Engineer: The target is the bacterial addiction module toxin RelE: MYRIEYGKQAIKALRKMPKNMRHRIMEKVNTLASAPFYAANVKKLSGSENVYRLRVADWRIVYIVEDDRLLISIVKIDARGGVYK

The starting antibody Fv, with each chain numbered sequentially, is: VH: EVQLQESGPSLVKPSQTLSLTCSVTGDSVTSRFWSWIRKFPGNKLEYMGYINRSGGTIYHPSLKSRISITRDTSKNQHYLQLSSVTTEDTATYYCANRYGDYWGEGTLVTVSA VL: DIVLTQSPATLSVTPGDSVSLSCRASQSVSYQLHWYQQKSHESPRLLIKYILILMSGIPSRFSGSGSGTDFTLSINSVETEDFGMYFCQQLSRSPSTFGGGTKLEIK

Folding the sequences together gives this model.
């Protein structure tokens, strides 16, 4: 089981979004602890060996899997259009 | 707490093989990716390579013909061997985990006749 | 190899100043950009991982920003213990590479 850590900017995004969307995103993120590579709506980002994107409705969650540390770091949470910049 | 300590000779003659040991305490040598990094005079850092949890290795292309990173699980150590050294291999050598949260103290190795 | 270019090479400041250190990559590094501090006679210390994530135990005056090829380490109100060398590193492509460093020194 991987531990999940939210970065400062991800926490800030979660606090600003509607409560039901925040709950939905955190629930989907928690499922990554046992299956970080093969979860539904997950894509590995090109040009990296361990950076992934989870899609939940119009939201994009960028996370990093550090197998060495058994750690998933949630780096960024943005609404559609935010993560490509 | 994970702790790393380099050991080995501080002086090596040209054409010899440089051999260094990294002793790991606070974790198993098989539980992380372990790397070697060196710092040249003038503050240039070079990532030499790493050994993954299954024992596979990835090396810097310029070193691939001369470098070997191995481990011994019974001693909880990993090792650097760099063959055919020249004075250009004079550097401070560090062991670290791949992602850089744990570093040894470093050991200066001088290559000189 | 991905070349990381750090600027300036030396930055002379007075404690209390706020500073920004630049790291530019020759190609995109896809979040795999990390910042280290190294003081005289010490090993490198990881400050910030993945552009943005401050490591545990690192003061909140440190922060990272940037994307693509342009990255910044910021120090709000420099303290005397902050003087030393700063390096960026990419882990996006093999071989992993470091920038040439920025020396932060007292004015």
């Amino acid at each position: 089981m991987y531990r999940i850590e939210y970065g400062k900017q991800a926490i800030k995004a979660l606090r600003k979004m509607p409560k039901n969307m925040r709950h939905r995103i955190m629930e989907k993120v928690n499922t990554l602890a046992s299956a970080p590579f093969y979860a539904a709506n997950v894509k590995k980002l090109s040009g990296s060996e361990n950076v992934y994107r989870l899609r939940v409705a119009d939201w994009r969650i960028v996370y990093i899997v550090e197998d060495d540390r058994l750690l998933i770091s949630i780096v960024k949470i943005d609404a559609r259009g935010g993560v490509y910049k | 707490e994970v702790q790393l300590q380099e050991s080995g000779p501080s002086l090596v003659k040209p054409s010899q093989t440089l051999s260094l040991t990294c002793s790991v305490t606070g974790d198993s040598v098989t539980s992380r990716f372990w790397s070697w990094i060196r710092k040249f005079p003038g503050n240039k850092l070079e990532y030499m390579g790493y050994i993954n949890r299954s024992g596979g290795t990835i090396y810097h292309p310029s070193l691939k013909s001369r470098i070997s990173i191995t481990r011994d699980t019974s001693k909880n150590q990993h090792y650097l061997q760099l063959s055919s050294v020249t004075t250009e291999d004079t550097a401070t050598y560090y062991c670290a985990n791949r992602y850089g949260d744990y570093w040894g103290e470093g050991t200066l190795v001088t290559v000189s006749a | 190899d991905i070349v990381l270019t750090q600027s300036p090479a030396t930055l002379s400041v007075t404690p209390g100043d706020s500073v920004s250190l630049s790291c530019r990559a020759s190609q995109s590094v896809s979040y795999q950009l990390h910042w280290y501090q190294q003081k005289s006679h010490e090993s490198p210390r990881l400050l910030i991982k993945y552009i943005l994530i401050l490591m545990s135990g690192i003061p909140s005056r440190f922060s990272g920003s940037g994307s693509g090829t342009d990255f910044t380490l910021s120090i709000n109100s420099v303290e005397t213990e902050d003087f030393g060398m700063y390096f960026c590193q990419q882990l996006s492509r093999s071989p992993s590479t470091f920038g040439g460093g920025t020396k932060l020194e007292i004015k």

Analyst: All structures and effects here are computed by modelling the interface, and none is measured.

Engineer: What happens with light Y31L, in CDR-L1?

Analyst: It is predicted to destabilize the complex. The tyrosine lies against a hydrophobic patch formed by target L45, V51, V62 and V75, and with leucine there is no reliable placement of the antibody. The smaller side chain may not span that patch. The starting design remains the template.

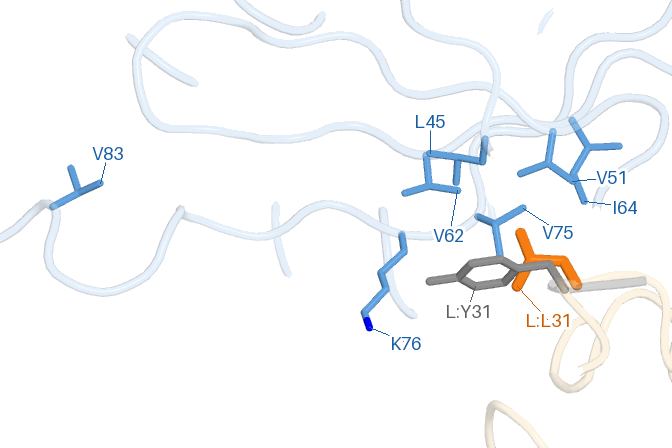
Light Y31L near target L45, V51, V62 and V75, with the old side chain gray, the new one orange and target residues blue. Here and below, any dashes link polar atoms that lie close in one sampled model; the text follows the consensus of the predictions, so the two can differ.

Engineer: How about heavy R32L in CDR-H1 with light I53S in CDR-L2?

Analyst: This candidate scores far above the template and replaces it. Heavy 32 shifts its packing from target D68 to R69, and leucine may help by removing a positive charge near that arginine. Light 53 goes from resting on target V75 to grazing G7, I74 and V75. Meanwhile, heavy R53 loses its salt bridge to target D67 but gains a hydrogen bond to the D68 backbone. Neither mutation can be credited separately.

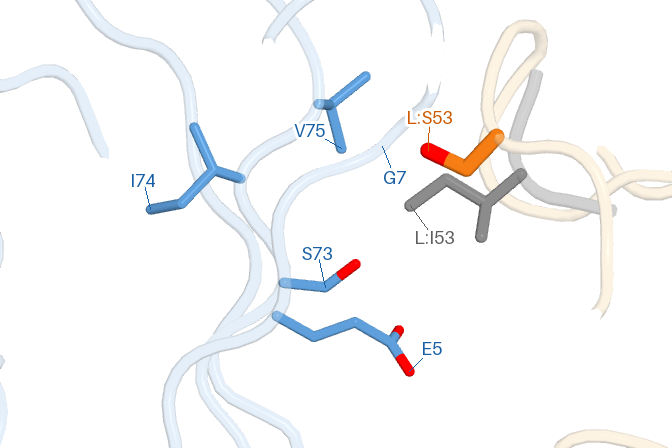
Light I53S near target G7, I74 and V75.

Engineer: And heavy L32F with light Y50V?

Analyst: The pair comes out far behind in the prediction, with no dependable binding mode. Heavy L32 packs against target R69 in the template, while light Y50, in CDR-L2, covers target I64, E66, S73 and V75 and hydrogen-bonds to E66. Valine has neither that reach nor a hydroxyl, though the phenylalanine could also contribute.

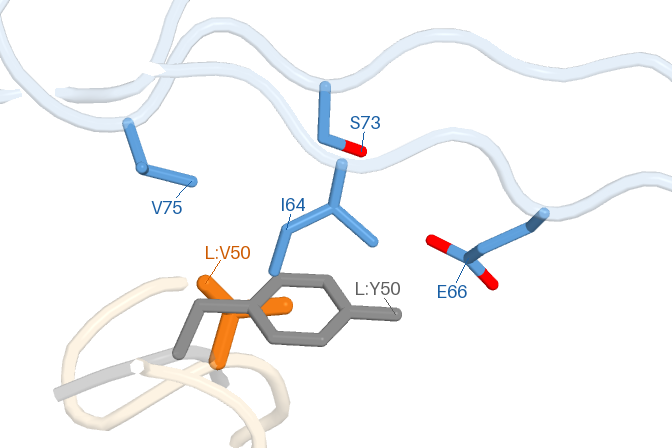
Light Y50V near target I64, E66, S73 and V75.

Engineer: What about heavy L32R with heavy D101E, in CDR-H3?

Analyst: Together they are predicted to destabilize the complex severely, leaving its arrangement uncertain. Both template residues meet target R69, leucine by packing and aspartate through a salt bridge. Restoring the arginine may bring repulsion, and glutamate moves the negative charge farther out.

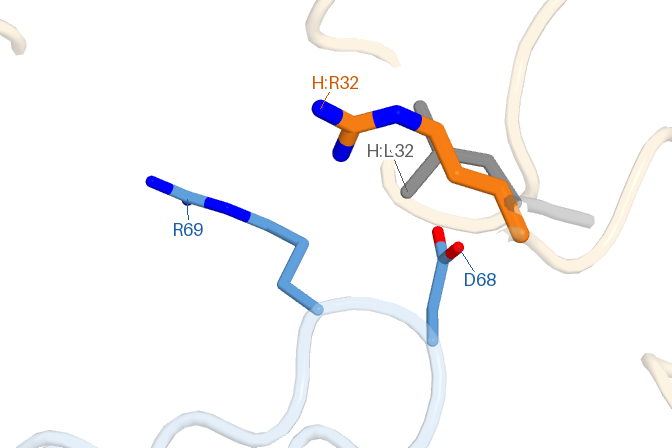
Heavy L32R near target D68 and R69.

Engineer: Suppose we combine heavy R53Y, in CDR-H2, with heavy D101W.

Analyst: That scores far below the template, and the model cannot place it with confidence. Heavy R53 normally hydrogen-bonds to the backbone of target D67 and D68, and heavy D101 pairs with target R69. Two aromatics probably suit this charged loop poorly, and tryptophan cannot form the salt bridge.

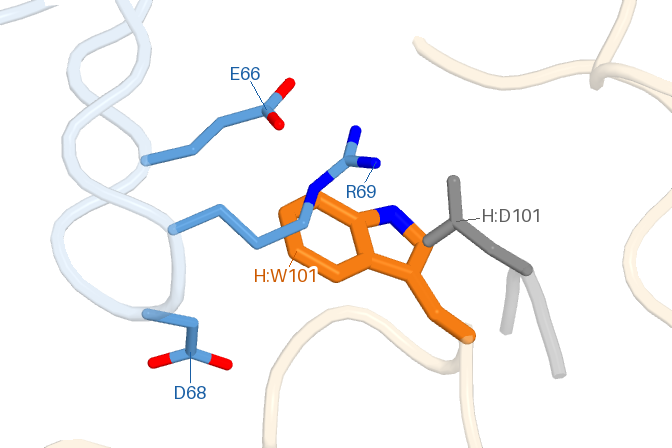
Heavy D101W near target E66, D68 and R69.

Engineer: What does light L54V do in CDR-L2?

Analyst: It scores about level with the template. Leucine just brushes target K8, on a helix, whereas valine packs against it. The closer contact brings no evident benefit, so leucine stays.

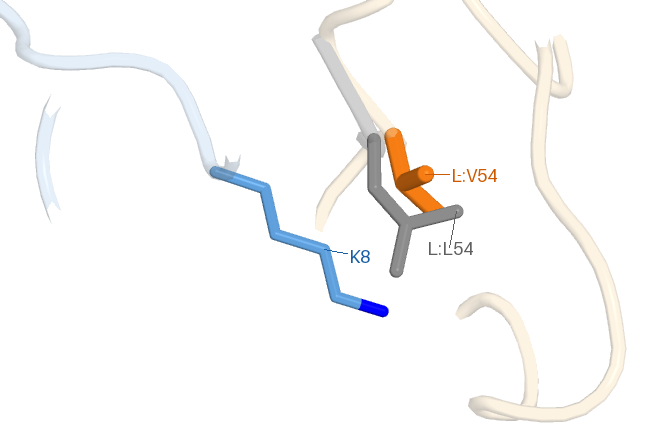
Light L54V near target K8.

Engineer: And light S92Y, in CDR-L3?

Analyst: The prediction is essentially unchanged, so the template stands. Tyrosine keeps the serine's hydrogen bond to the target G47 backbone and adds packing on G47 and S48. This loop seems to have room for a ring without rewarding it.

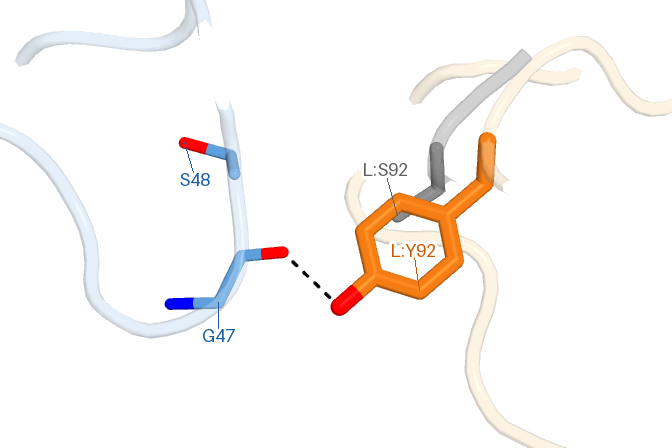
Light S92Y near target G47 and S48.

Engineer: How does heavy Y99N, in CDR-H3, fare with light Y50I?

Analyst: It comes out far behind in the prediction, with no trustworthy structure for the complex. In the template, heavy Y99 lies against target E66 and D68, and light Y50 both packs on and hydrogen-bonds to E66. Removing two rings around that glutamate probably costs too much contact, though their shares are unknown.

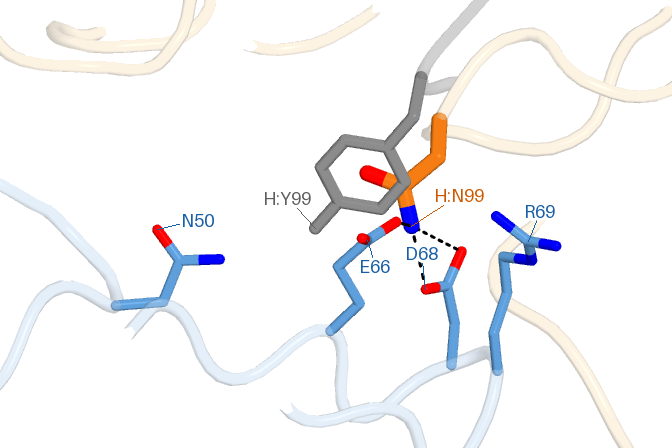
Heavy Y99N near target N50, E66, D68 and R69.

Engineer: What about light Y50W alone?

Analyst: Tryptophan scores below tyrosine. It retains the packing on target I64, E66 and V75 and the hydrogen bond to E66, but loses S73. Neighbouring light K49 also gives up its salt bridge to target E5. The larger ring may shift the fit, so tyrosine is kept.

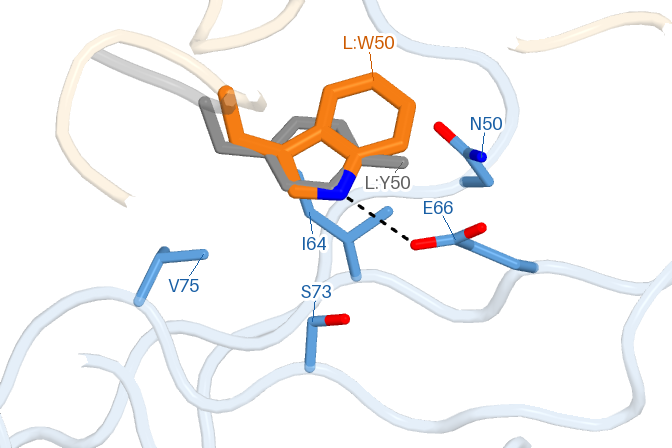
Light Y50W near target I64, E66, S73 and V75.

Engineer: Take heavy F33S in CDR-H1 with light Q32R in CDR-L1.

Analyst: These are predicted to stabilize the complex, and the candidate becomes the template. Heavy 33 keeps its backbone hydrogen bond to target D68, and the serine trades the ring's packing for a hydrogen bond of its own. Light 32 still bonds to the target E49 backbone, drops its S48 bond and packs on I64 instead of V51. The light framework's F62 also gains a backbone hydrogen bond to target K8. A hydroxyl and a long cation plausibly suit these acidic loops, but their effects are not separated.

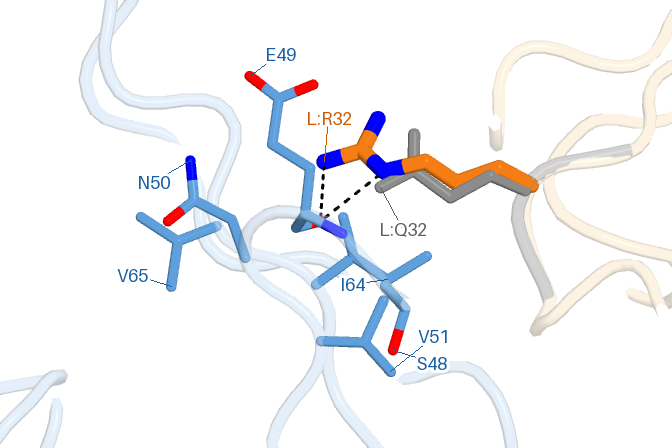
Light Q32R near target S48, E49, V51 and I64.

Engineer: What comes of light K49R, in the framework?

Analyst: It scores far below the template. Like lysine, arginine forms salt bridges with target E5 and E66 while sitting close to the positive R69. Only the backbone bond from light F62 to target K8 disappears, so the contacts hardly explain a drop this large.

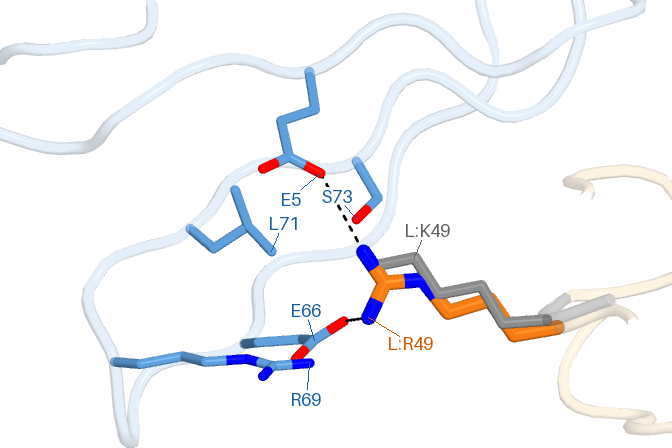
Light K49R near target E5, E66 and R69.

Engineer: And heavy T30K, in CDR-H1?

Analyst: It comes out ahead in the prediction and is carried into the template. Threonine has no consistent target contact, and lysine only skims target R69, a like charge. Heavy L32 stops packing on R69, while heavy R53 and Y99 gain hydrogen bonds with target D68. The benefit may therefore be indirect.

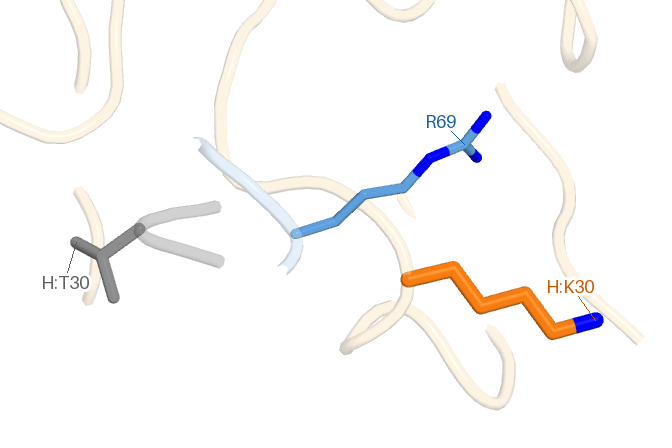
Heavy T30K near target R69, with the old binder laid onto the new pose.

Engineer: What if heavy Y99R joins light S92R?

Analyst: A large destabilization is predicted. Heavy Y99 packs on target E66, D68 and R69 and bonds to the D68 backbone. Arginine exchanges that for a salt bridge to E66, with its charge close to R69, and heavy R98 loses its bridge to target E49. Light R92 keeps the target G47 backbone bond and adds packing, so heavy 99 is the likelier cause, though it is not isolated.

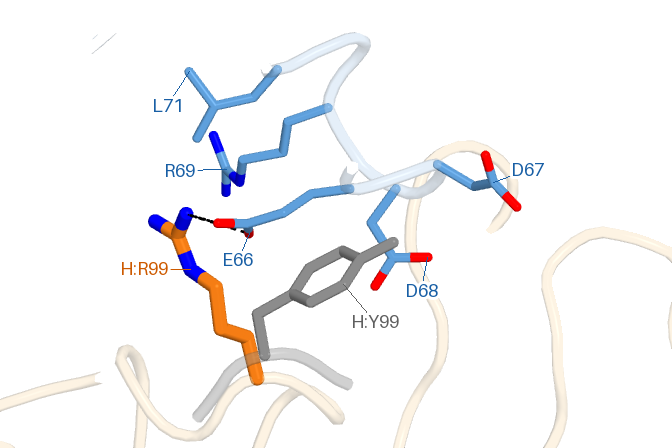
Heavy Y99R near target E66, D68 and R69.

Engineer: How about reverting with heavy K30T and heavy L32R?

Analyst: That falls far below the template's score. Heavy 30 loses its faint contact with target R69, and heavy 32 goes from grazing target D68 to placing a positive charge near R69. Heavy R98's salt bridge to D68 also goes. Repulsion is plausible, but the loss of the helpful lysine is mixed in.

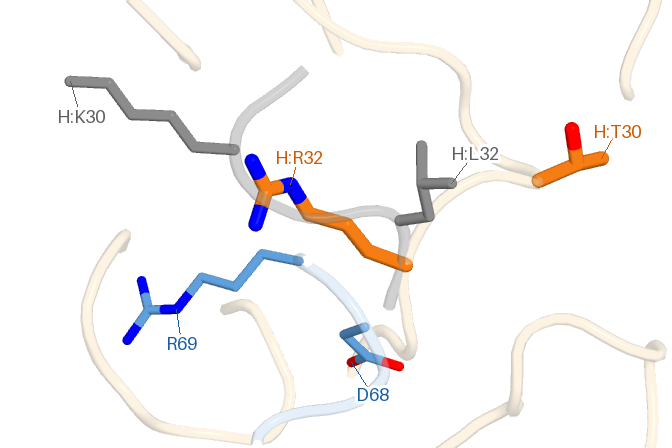
Heavy L32R and heavy K30T near target D68 and R69.

Engineer: And light R32N with light S92T?

Analyst: They come out far behind in the prediction. In this template, light R32 hydrogen-bonds to target S48 and the E49 backbone and rests on I64, whereas the shorter asparagine bonds only to N50. Threonine at light 92 loses the target G47 backbone bond, leaving a faint touch. Both probably loosen the hold on the same loop.

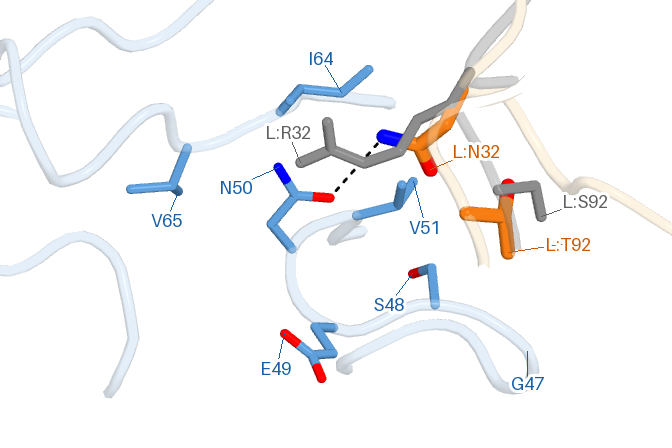
Light R32N and light S92T near target G47, S48, E49, N50 and I64.

Engineer: What happens with heavy L32V and light S53P?

Analyst: The candidate scores far below the template and has no convincing docked structure. The original residues make only light contacts, heavy L32 with target D68 and light S53 with target G7, K8, I74 and V75. Those explain little, although proline could distort CDR-L2.

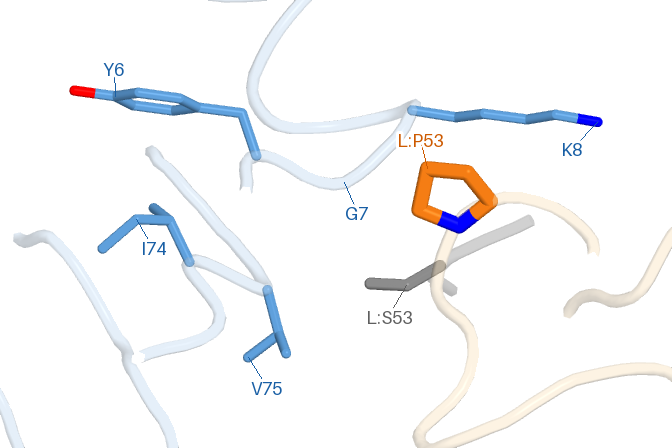
Light S53P near target G7, K8, I74 and V75.

Engineer: What about heavy D101E with light S53L?

Analyst: This combination is predicted to destabilize the complex greatly. Glutamate keeps the salt bridge to target R69 and adds packing, and leucine turns the serine's glancing contacts into packing on target V75. However, heavy S33, R53 and R98 each lose a contact with target D68. The larger side chains may push the interface out of position.

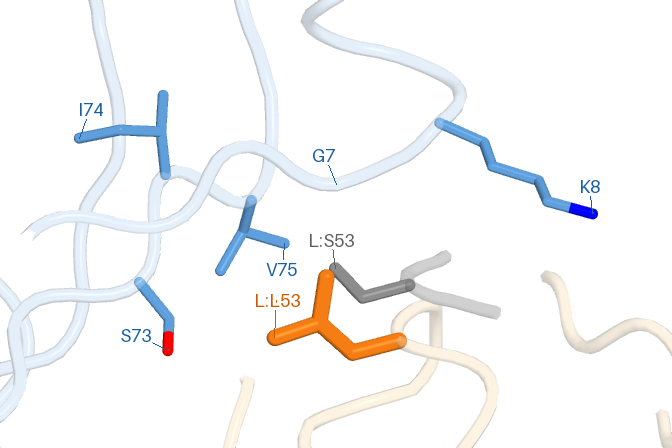
Light S53L near target G7, K8, I74 and V75.

Engineer: And heavy S33D with light S53E?

Analyst: These come out far behind in the prediction. Aspartate replaces the serine's hydrogen bond to target D68 with a backbone one and sets negative charge beside negative charge. Heavy R53, R98 and Y99 also lose interactions with D68. Light E53 gains packing on target G7 and a bond to the K8 backbone, so repulsion at D68 is the more apparent problem, though unproven.

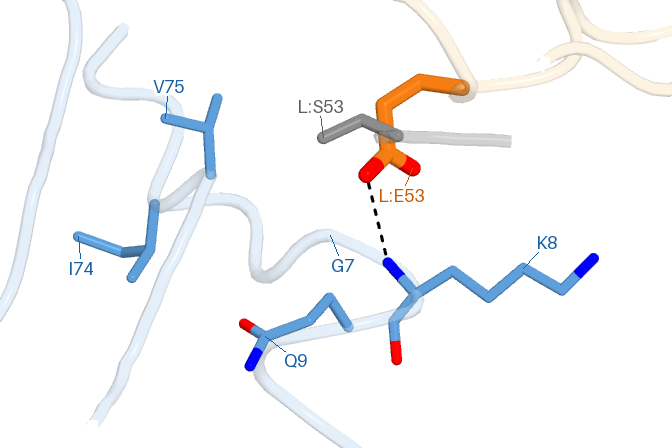
Light S53E near target G7, K8, I74 and V75.

Engineer: Which design is best overall?

Analyst: It is the template carrying heavy T30K, R32L and F33S with light Q32R and I53S. It scores far above the start, with a confidently predicted interface. Its sequence is: VH: EVQLQESGPSLVKPSQTLSLTCSVTGDSVKSLSWSWIRKFPGNKLEYMGYINRSGGTIYHPSLKSRISITRDTSKNQHYLQLSSVTTEDTATYYCANRYGDYWGEGTLVTVSA VL: DIVLTQSPATLSVTPGDSVSLSCRASQSVSYRLHWYQQKSHESPRLLIKYILSLMSGIPSRFSGSGSGTDFTLSINSVETEDFGMYFCQQLSRSPSTFGGGTKLEIK

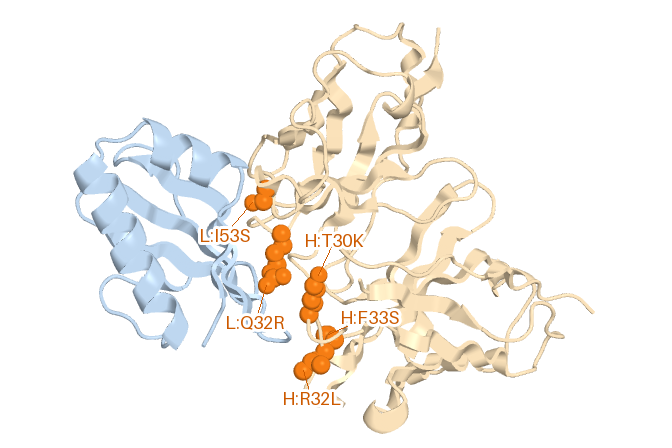
The whole final complex, with the target pale blue, the binder pale orange and side chains that differ from the start as orange spheres.

Engineer: So what does this target want from a binder?

Analyst: The predictions favor tyrosines on its strands: light Y31 over target V51 and V62, and light Y50 over I64, E66, S73 and V75. Lysine at light 49 pairs with target E5 and E66. Around target D68, they favor heavy S33, R53, R98 and Y99, with heavy D101 answering R69 and heavy K30 nearby. Light R32 and S92 supply hydrogen bonds to the target loop from G47 to E49. Leucine at heavy 32 and a small serine at light 53 also appear preferred, although evidence for these and several other positions comes only from paired mutations.

The predictions argue against shrinking the interface tyrosines, tryptophan at light 50 and arginine at light 49. More tentatively, they disfavor an acid facing target D68 and arginine at heavy 32 or 99, close to target R69. Extra packing at light 54 or 92 brings no predicted gain.